# Designing a minibinder against a Photobacterium PEP-CTERM protein

The target is a PEP-CTERM sorting domain-containing protein from Photobacterium.

Target sequence: MKMSSKFRTVRTGLYVSGLLLSSASQAGLVDIFAFSSFFSPNNTDVYVDTPLDNYGIGYSDVPYNFVTSFTSALDGDNYGTLQWNIKNNTGSSFTDIQIVGVLDAVIDFYGDDDYAYNAGNSADSWEINDSYDLAGNFFYYGLALNNSVTQAFFSHGLALGFNISEFSHGSILSFTYTLKDNGPGLHLTDHYYTDLYFDGTYQVPEPGSLLLFTTLLFGAGVSLRRRLKINS

Starting binder: MKINPESKQQKLILFFLSQGFMRFLKKSGIRNKGPITLKIIEEDKDYIYAETDNGKYSALAKLNKETDSVEVFVYDKDGKLVFKDEF

Folding the sequences together gives this model.
């Protein structure tokens, strides 16, 4: 027996009906609740930006002199890319900084019997755990990830961690996350119909990429050009 | 919602209010489409209190200033407690 009677009734009915109607017209079963980026510039302060959520909160406590931007390019099945960028506009440079991207997703609305595994990843560290336990631990204990899996059913957080040696004043860090139905990635599955693989990388745009740099500034809502650069 | 907390404790209570409310909404199958405001409503020598609501449910958070622990309570429109969480 693969399911409880309650679970079988709801999930089996939706699953079978969707398949019989048409796979081409059917929305996928991946439901994304939130994407959060946690940031620690000195391994002591922890900030979070949640630019994507299903609850209408949009929580961010990142200080405004770290300029953030976010782009979601997900299709109707919730596969695609997420882009998160952060500019250091503080006047100071930081070393040994930590950034953790956490995806909070379920399969089949409730996620009652969702399982999660590491099927490869491009990050420096990873963890799969209850998304609310991860968030709590980050604020009390810092952004270290355990490279381990704790099955959390309806509340899996898929976390990818990056250790960056230097974040100079005026520089930008750009993070690209992929959500795909095939690997590699942190893998969420119902072992039946639907798979989600979550992976991510980061880059520092080259200084000569002025158009990209200007686009990131305007995309983050920065309204000012630096007067000193203009007057030179 | 941009948060500019005046203290670490204000940051903790506002963040965990958001987390506790989101956990309730997710567990209950509720998807909120409107903007939600998190606000500190009271502070005394022992506790900080913060609240939010989405029109159908309201949440109250209570931070213990001695321990930094946060309790989150969710109430329905009739004022009945329907969910509790701790951080």
């Amino acid at each position: 027996m693969k399911m409880s009677s309650k679970f079988r009734t709801v999930r089996t009915g939706l699953y079978v009906s969707g398949l019989l109607l048409s796979s081409a017209s059917q929305a996928g079963l991946v439901d994304i609740f939130a994407f959060s980026s946690f940031f620690s510039p000195n391994n002591t302060d922890v900030y979070v930006d949640t630019p994507l959520d299903n609850y209408g909160i949009g929580y961010s406590d990142v200080p405004y002199n770290f300029v953030t931007s976010f782009t979601s390019a997900l299709d109707g099945d919730n596969y695609g890319t997420l882009q998160w960028n952060i500019k250091n506009n503080t006047g100071s440079s930081f070393t040994d900084i930590q950034i953790v991207g956490v995806l909070d997703a379920v399969i089949d609305f409730y996620g009652d019997d969702d399982y999660a595994y590491n099927a490869g990843n491009s990050a420096d560290s990873w963890e799969i755990n209850d998304s609310y336990d991860l968030a709590g631990n980050f604020f009390y204990y810092g952004l270290a990830l355990n490279n381990s899996v704790t099955q959390a059913f309806f509340s899996h957080g898929l976390a990818l961690g990056f250790n960056i040696s230097e974040f100079s004043h005026g520089s930008i860090l750009s993070f690209t996350y992929t959500l795909k139905d095939n690997g590699p990635g942190l893998h969420l599955t119902d072992h039946y119909y639907t798979d989600l693989y979550f992976d991510g990388t980061y880059q520092v745009p080259e200084p000569g990429s002025l158009l990209l740099f200007t686009t990131l500034l305007f995309g983050a809502g920065v309204s000012l050009r630096r007067r000193l650069k203009i007057n030179s | 919602m941009k948060i500019n907390p005046e203290s670490k404790q204000q940051k903790l209570i506002l963040f965990f209010l958001s987390q506790g409310f989101m956990r309730f909404l997710k567990k209950s199958g509720i998807r909120n489409k409107g903007p939600i405001t998190l606000k500190i409503i009271e502070e005394d020598k022992d506790y900080i209190y913060a609240e939010t609501d989405n029109g159908k449910y309201s949440a109250l958070a209570k931070l213990n200033k001695e321990t930094d622990s946060v309790e989150v309570f969710v109430y329905d429109k009739d004022g009945k407690l329907v969910f509790k969480d701790e951080f």

Every structure and every effect on binding described here is computed, not measured.

## 1. p.Met1Glu and p.Met22Ile

Each mutant is compared with the template, the best design so far, initially the starting binder. Its loop residue Met1 forms backbone hydrogen bonds with target Ile57, Gly58 and Ser60, while its helical Met22 lies against target Tyr55 and Ile57.

The predicted loss is large. Both replacements keep those contacts, though binder Arg23 loses its salt bridge to target Asp133. Branched isoleucine may fit the helix poorly, but the glutamate could also be responsible.

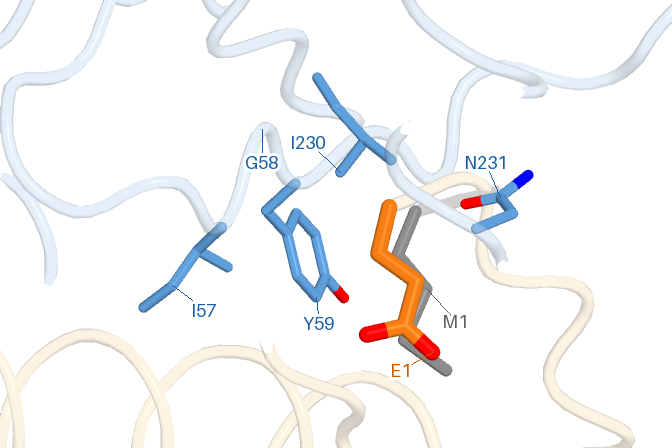
The change p.Met1Glu, old side chain gray and new orange, with target residues including Ile57, Gly58 and Tyr59 in blue. In every panel, a dashed line is a polar contact in that particular model; the discussion ignores those that don't recur across predictions.

## 2. p.Gly34Tyr and p.Phe87Leu

The binder's loop residue Gly34 grazes target Tyr55 and Gly56; its strand residue Phe87 grazes target Tyr132 and Tyr140.

This mutant is expected to reduce affinity. Leu87 settles against target Tyr132, but Tyr34 adds bulk without new partners, and binder Arg31 leaves target Phe33, possibly outweighing the new packing.

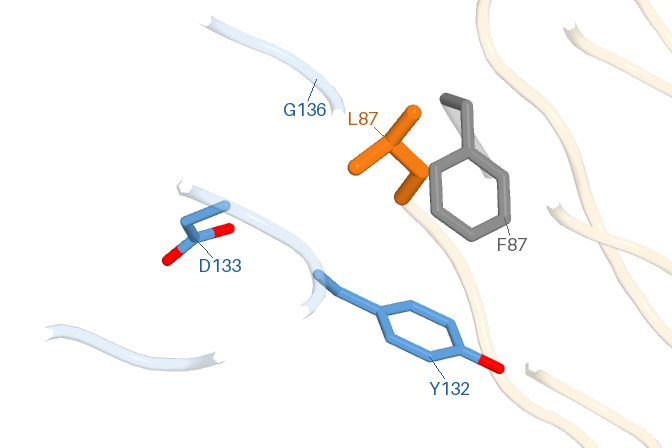
The change p.Phe87Leu beside target Tyr132, Asp133 and Gly136.

## 3. p.Lys11Ser and p.Met22Ile

On the binder's helix, Lys11 forms a salt bridge with target Asp61, bonds to the Val46 backbone and leans on Phe139. Binder Met22 touches target Tyr55 and Ile57.

The modelled interaction gets much weaker. Ser11 hydrogen-bonds to target Tyr59 and Asp61 but lacks lysine's charge and reach, a plausible cost. Ile22 keeps its partners yet may contribute too.

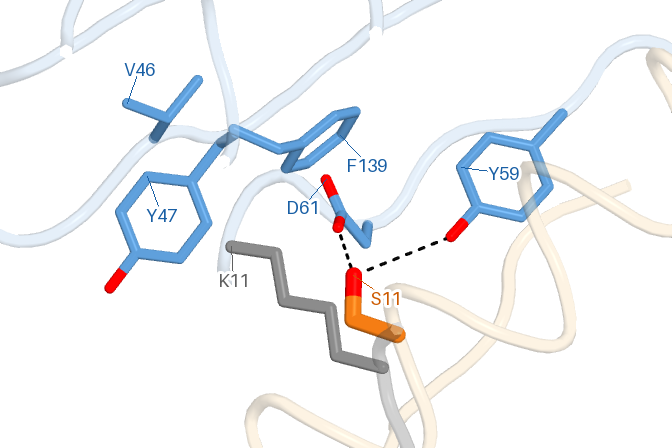
The change p.Lys11Ser near target Val46, Tyr59, Asp61 and Phe139.

## 4. p.Lys11Trp and p.Met22Val

The same binder positions change: Lys11, paired with target Asp61, and Met22, against target Tyr55 and Ile57.

A large predicted loss follows. The mutant cannot be placed reliably, so its contacts are unknown; tryptophan may be too bulky, and it cannot form the salt bridge.

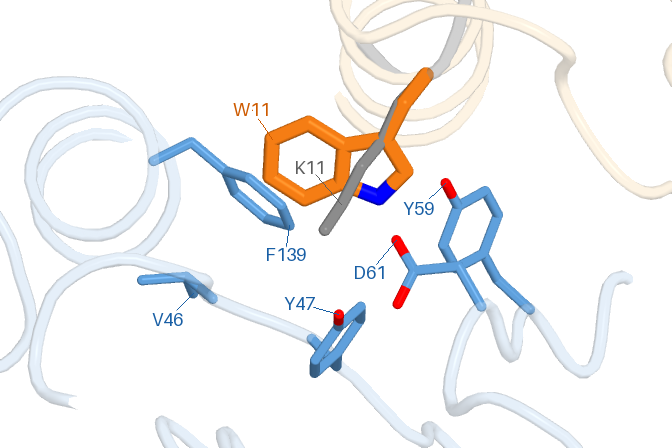
The change p.Lys11Trp, laid onto the template's pose, near target Tyr47, Asp61 and Phe139.

## 5. p.Ile3Thr and p.Arg31Tyr

In the binder's loops, Ile3 lies along target Tyr59, Ser60 and Asp61, while Arg31 pairs with target Asp31 and touches Phe33 and Phe109.

The modelled interaction weakens, and the binder shifts. Thr3 hydrogen-bonds to target Tyr59, but Tyr31 only brushes target Asn54 and Tyr55. Losing arginine's charge pair probably contributes.

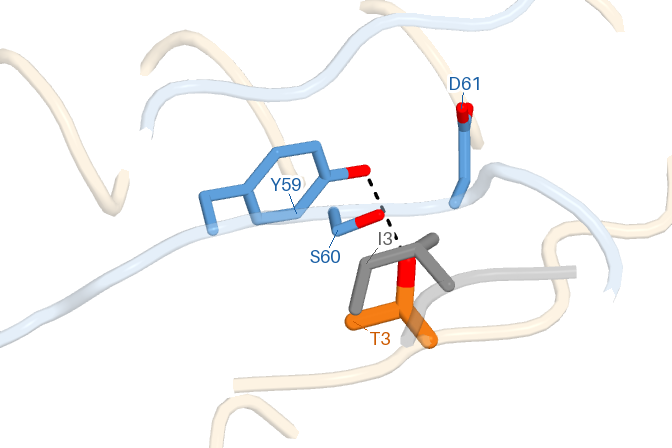
The change p.Ile3Thr near target Tyr59, Ser60 and Asp61, with the template overlaid on the new pose.

## 6. p.Asn4Ser and p.Ser7Asp

Neither Asn4 nor Ser7, both in a binder loop, touches the target consistently.

The pair is expected to reduce affinity sharply. The new residues also lack steady partners, but the binder moves and its Met1 loses its backbone bonds to the target. This loop may help position the binder's N-terminus.

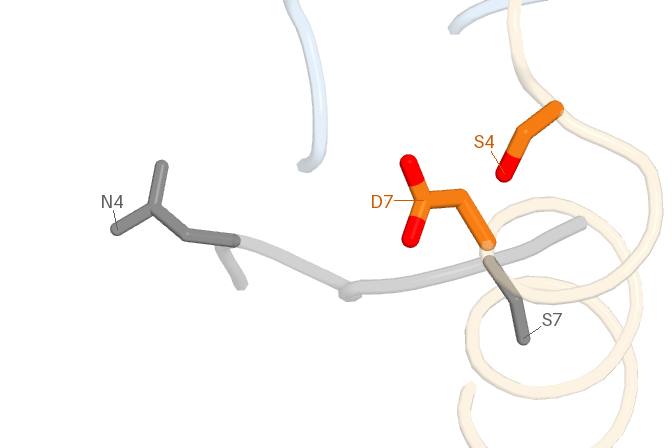
The changes p.Asn4Ser and p.Ser7Asp, with the template overlaid on the new pose and no target residue close enough to draw.

## 7. p.Leu12Val and p.Gly34Asn

Binder Leu12 rests on target Phe139 and Tyr140, helix against helix; binder Gly34 skims target Tyr55 and Gly56.

The result is a large predicted loss. Val12 still reaches both rings, but the pose shifts and binder Met1 loses its bond to target Ile57. Shorter valine may fit less well, though Asn34 confounds that reading.

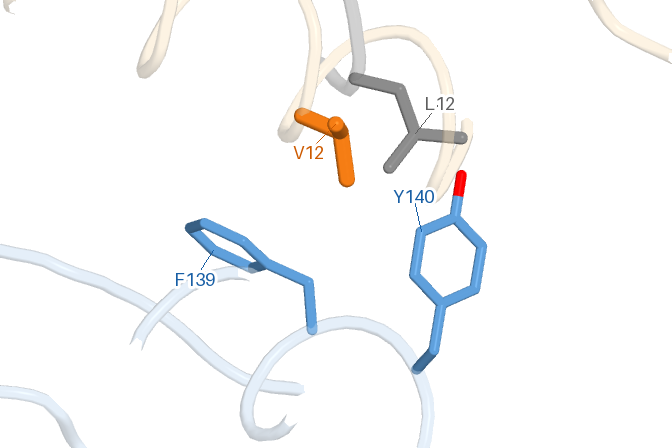
The change p.Leu12Val beside target Phe139 and Tyr140.

## 8. p.Leu25Phe and p.Gly29Ala

The binder's helical Leu25 contacts target Tyr55, and its loop residue Gly29 lightly touches target Phe109 and Tyr110.

Predicted affinity falls. Phe25 keeps its partner and Ala29 packs against both rings, but binder Arg23 and Arg31 lose contact with target Asp133 and Phe33, respectively. The added bulk may disturb neighbours.

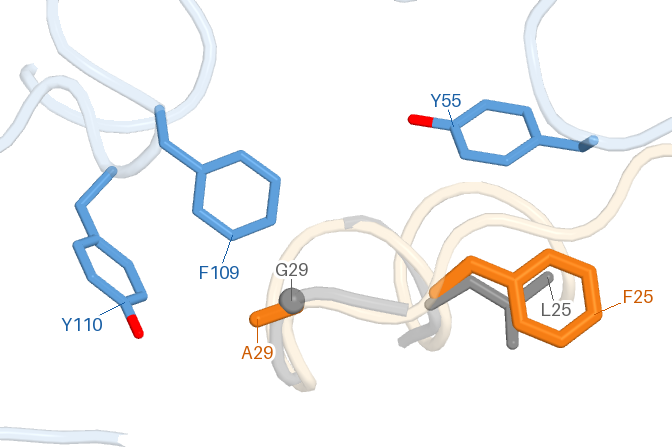
The changes p.Gly29Ala and p.Leu25Phe with target Tyr55, Phe109 and Tyr110.

## 9. p.Met22Phe and p.Asp68Asn

Binder Met22 sits against target Tyr55 and Ile57; binder Asp68, on a strand, makes a backbone hydrogen bond to target Tyr140.

The modelled interaction becomes far weaker. Phe22 additionally reaches target Asp53, and Asn68 adds packing on target Tyr140, while binder Ile3, Arg23 and Arg31 lose contacts. These differences do not clearly explain so large a drop.

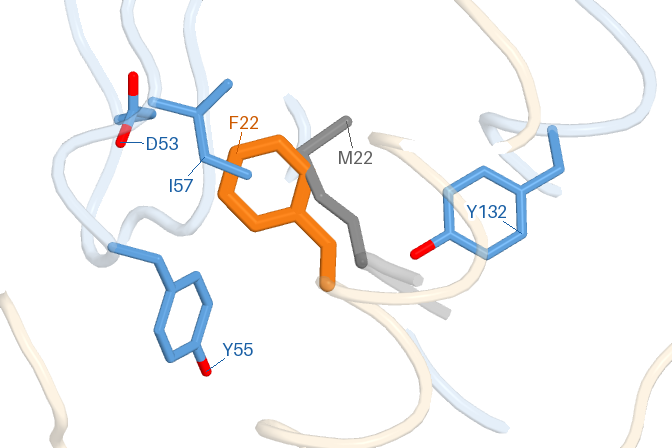
The change p.Met22Phe among target Asp53, Tyr55, Ile57 and Tyr132.

## 10. p.Lys11Arg and p.Ile36Val

Binder Lys11 pairs with target Asp61. Binder Ile36, in a loop, bonds to the backbone of target Gly56 and touches Ile57.

Predicted affinity is essentially unchanged, so the starting binder remains the template. Arg11 keeps the charge pair, adds another with target Asp45 and meets Tyr47; Val36 preserves isoleucine's contacts. Binder Arg23 loses target Asp133, perhaps offsetting the additions.

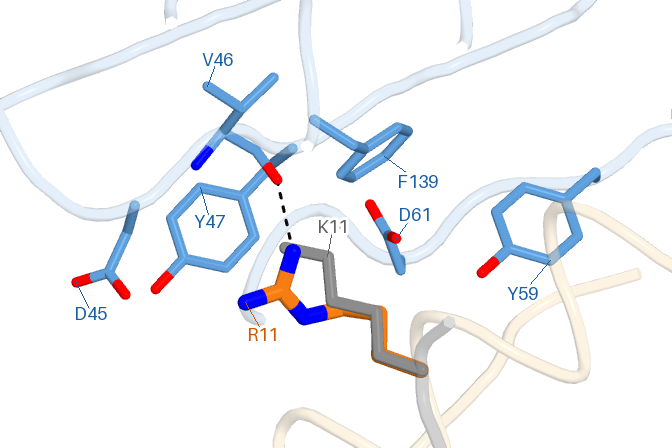
The change p.Lys11Arg near target Asp45, Tyr47 and Asp61.

## 11. p.Arg23Tyr and p.Gly34Gln

The binder's helical Arg23 forms salt bridges with target Asp130 and Asp133 and rests on Tyr132. Binder Gly34 grazes target Tyr55 and Gly56.

This mutant is expected to enhance affinity and becomes the template. In a shifted pose, Tyr23 lies against target Tyr132 and hydrogen-bonds to the target's Arg11, while binder Lys26 gains bonds to target Ser131 and Ser155. Gln34 hardly touches the target. Aromatic packing may explain the gain, but neither change is tested alone.

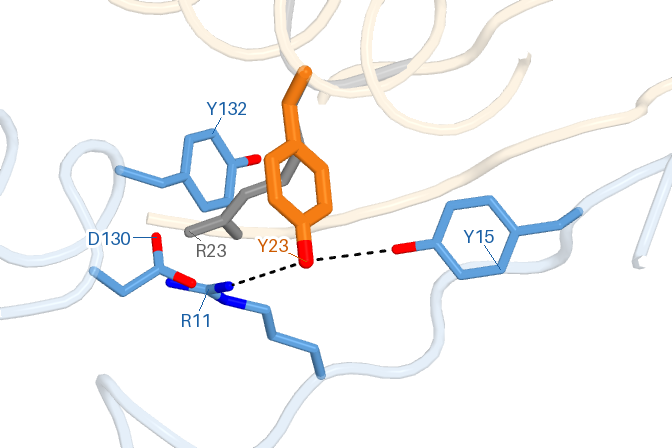
The change p.Arg23Tyr near target Arg11, Tyr15, Asp130 and Tyr132, with the previous template overlaid on the new pose.

## 12. p.Lys11Arg and p.Ile36Val

This pair returns on the new template, where Lys11 still engages target Val46, Asp61 and Phe139, and Ile36 meets target Gly56 and Ile57.

The modelled interaction gets stronger, and both changes join the template. Arg11 keeps lysine's partners and adds target Tyr47, Val36 holds its contacts, and binder Phe15 gains a backbone hydrogen bond to target Tyr59. Since the same pair is neutral in mutant 10, its value seems to depend on the surrounding sequence and pose.

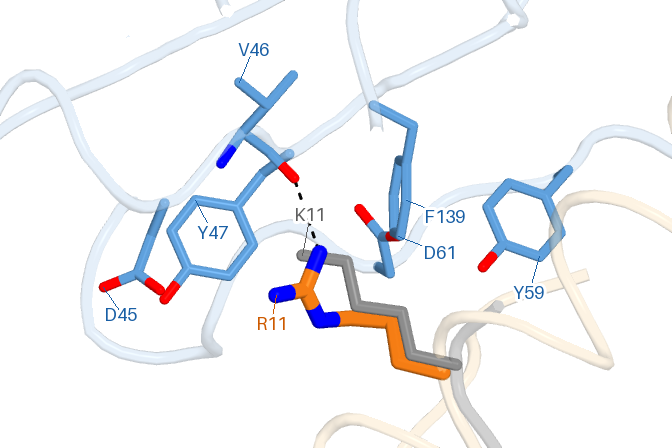
The change p.Lys11Arg beside target Val46, Tyr47, Asp61 and Phe139.

## 13. p.Leu12Val and p.Ser18Arg

Along the binder's helix, Leu12 touches target Phe139 and Tyr140, and Ser18 touches target Tyr59.

Predicted affinity drops steeply. Arg18 gains contacts, including a salt bridge to target Asp53, but Val12 only brushes target Phe139. Lost hydrophobic packing may outweigh the new charge pair, or arginine may itself crowd the site.

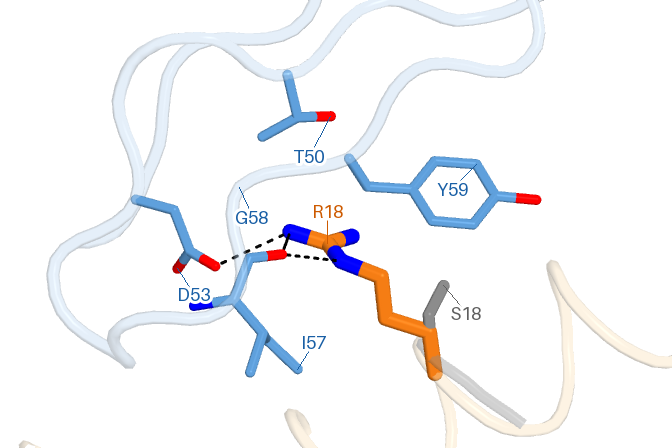
The change p.Ser18Arg near target Thr50, Asp53, Ile57 and Tyr59.

## 14. p.Leu12Val and p.Tyr23Arg

Binder Leu12 lies on target Phe139 and Tyr140, and binder Tyr23 on target Tyr132.

The mutant shows a large predicted loss. Both replacements keep those partners and Arg23 adds target Phe154, but the restored arginine forms no salt bridge. The binder shifts, losing hydrogen bonds from its Met1 and Arg11, which suggests a poorer overall fit.

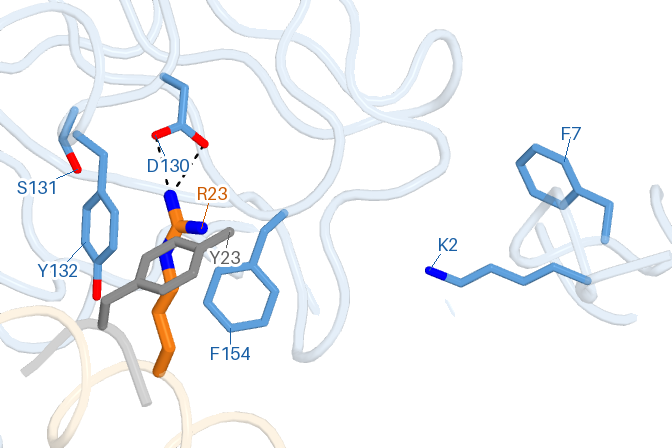
The change p.Tyr23Arg near target Asp130, Ser131, Tyr132 and Phe154.

## 15. p.Lys2Tyr and p.Tyr23Met

The binder's loop residue Lys2 touches target Ser60 and bonds to the Val62 backbone; its Tyr23 contacts target Tyr132.

These changes are expected to reduce affinity greatly. The pose shifts, and Tyr2 turns to target Tyr64 and Arg225. Met23 still touches target Tyr132, but binder Asp85 loses its hydrogen bond there. The missing polar contacts may be the cost.

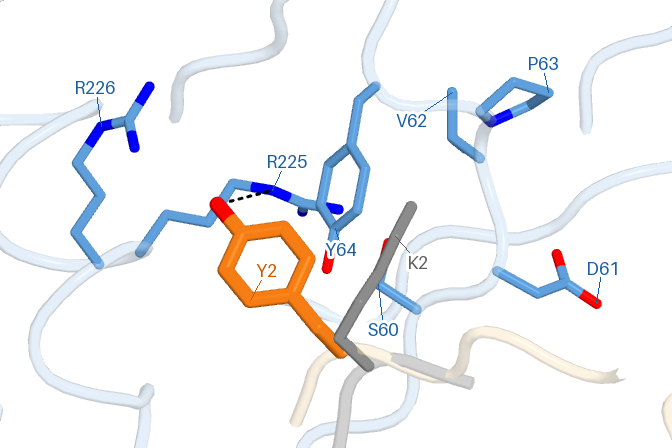
The change p.Lys2Tyr near target Ser60, Val62, Tyr64 and Arg225.

## 16. p.Leu25Phe and p.Phe87Met

Binder Leu25 sits against target Tyr55, and binder Phe87 against target Tyr132.

The modelled interaction is much weaker. Phe25 adds target Ile57, and Met87 adds target Gly136 and Tyr140, yet binder Arg11 loses its salt bridge to target Asp61. As in mutant 8, extra packing may come at the expense of contacts elsewhere.

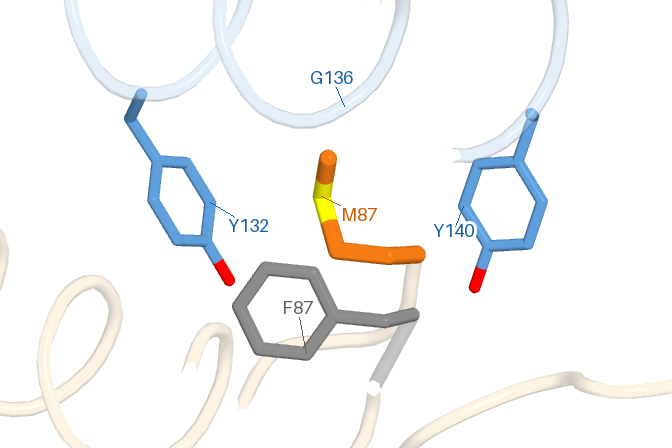
The change p.Phe87Met beside target Tyr132, Gly136 and Tyr140.

## 17. p.Leu14Ala and p.Leu25Glu

On the binder's helix, Leu14 skims target Tyr59 and Leu25 rests on target Tyr55.

The predicted loss is large, and the template stays. Ala14 and Glu25 pack against those respective tyrosines, but the pose shifts and binder Phe15 and Ser18 lose contacts with target Tyr59. A carboxylate probably suits the aromatic surface less than leucine does, though Ala14 may also matter.

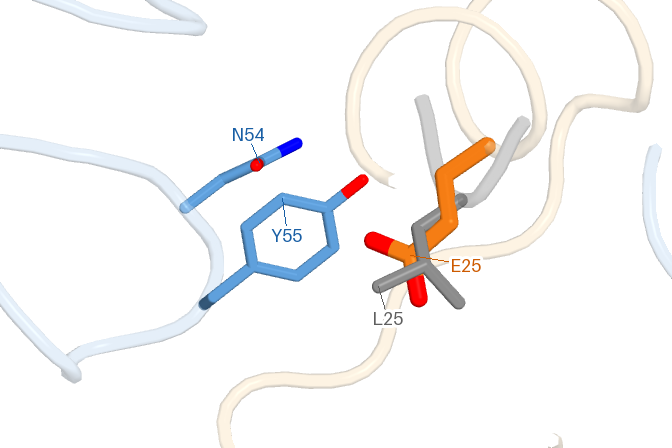
The change p.Leu25Glu near target Asn54 and Tyr55, with the template overlaid on the new pose.

## What the target wants from a binder

The best design is mutant 12, carrying p.Lys11Arg, p.Arg23Tyr, p.Gly34Gln and p.Ile36Val.

Final binder: MKINPESKQQRLILFFLSQGFMYFLKKSGIRNKQPVTLKIIEEDKDYIYAETDNGKYSALAKLNKETDSVEVFVYDKDGKLVFKDEF

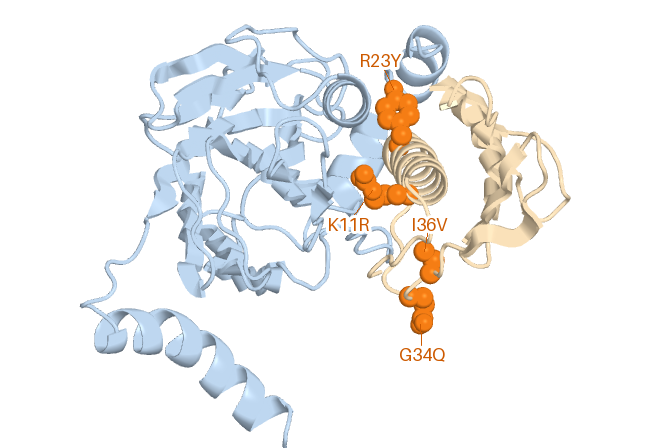
The final complex, target pale blue and binder pale orange, with side chains that differ from the start as orange spheres.

The predictions favor a binder whose loop residues Met1, Ile3, Asn32 and Val36 bond backbone to backbone with the target loop spanning Asn54 to Ser60. Its helix presents hydrophobic Leu12, Phe15 and Phe16 around target Phe139, and Met22 and Leu25 to target Tyr55. Long, positive side chains at binder positions 11, 26 and 31 meet target Asp61, Asp104 and Asp31, respectively. Tyrosine at binder position 23, introduced alongside Gln34, is favored against target Tyr132.

The predictions disfavor mutants that remove the charge at binder positions 11 or 31, shorten Leu12, replace Met22 or Leu25, or alter the N-terminal loop. All those changes come in pairs, so individual blame is uncertain. Extra local contacts often accompany a predicted loss, so each change is best judged by what happens across the whole interface.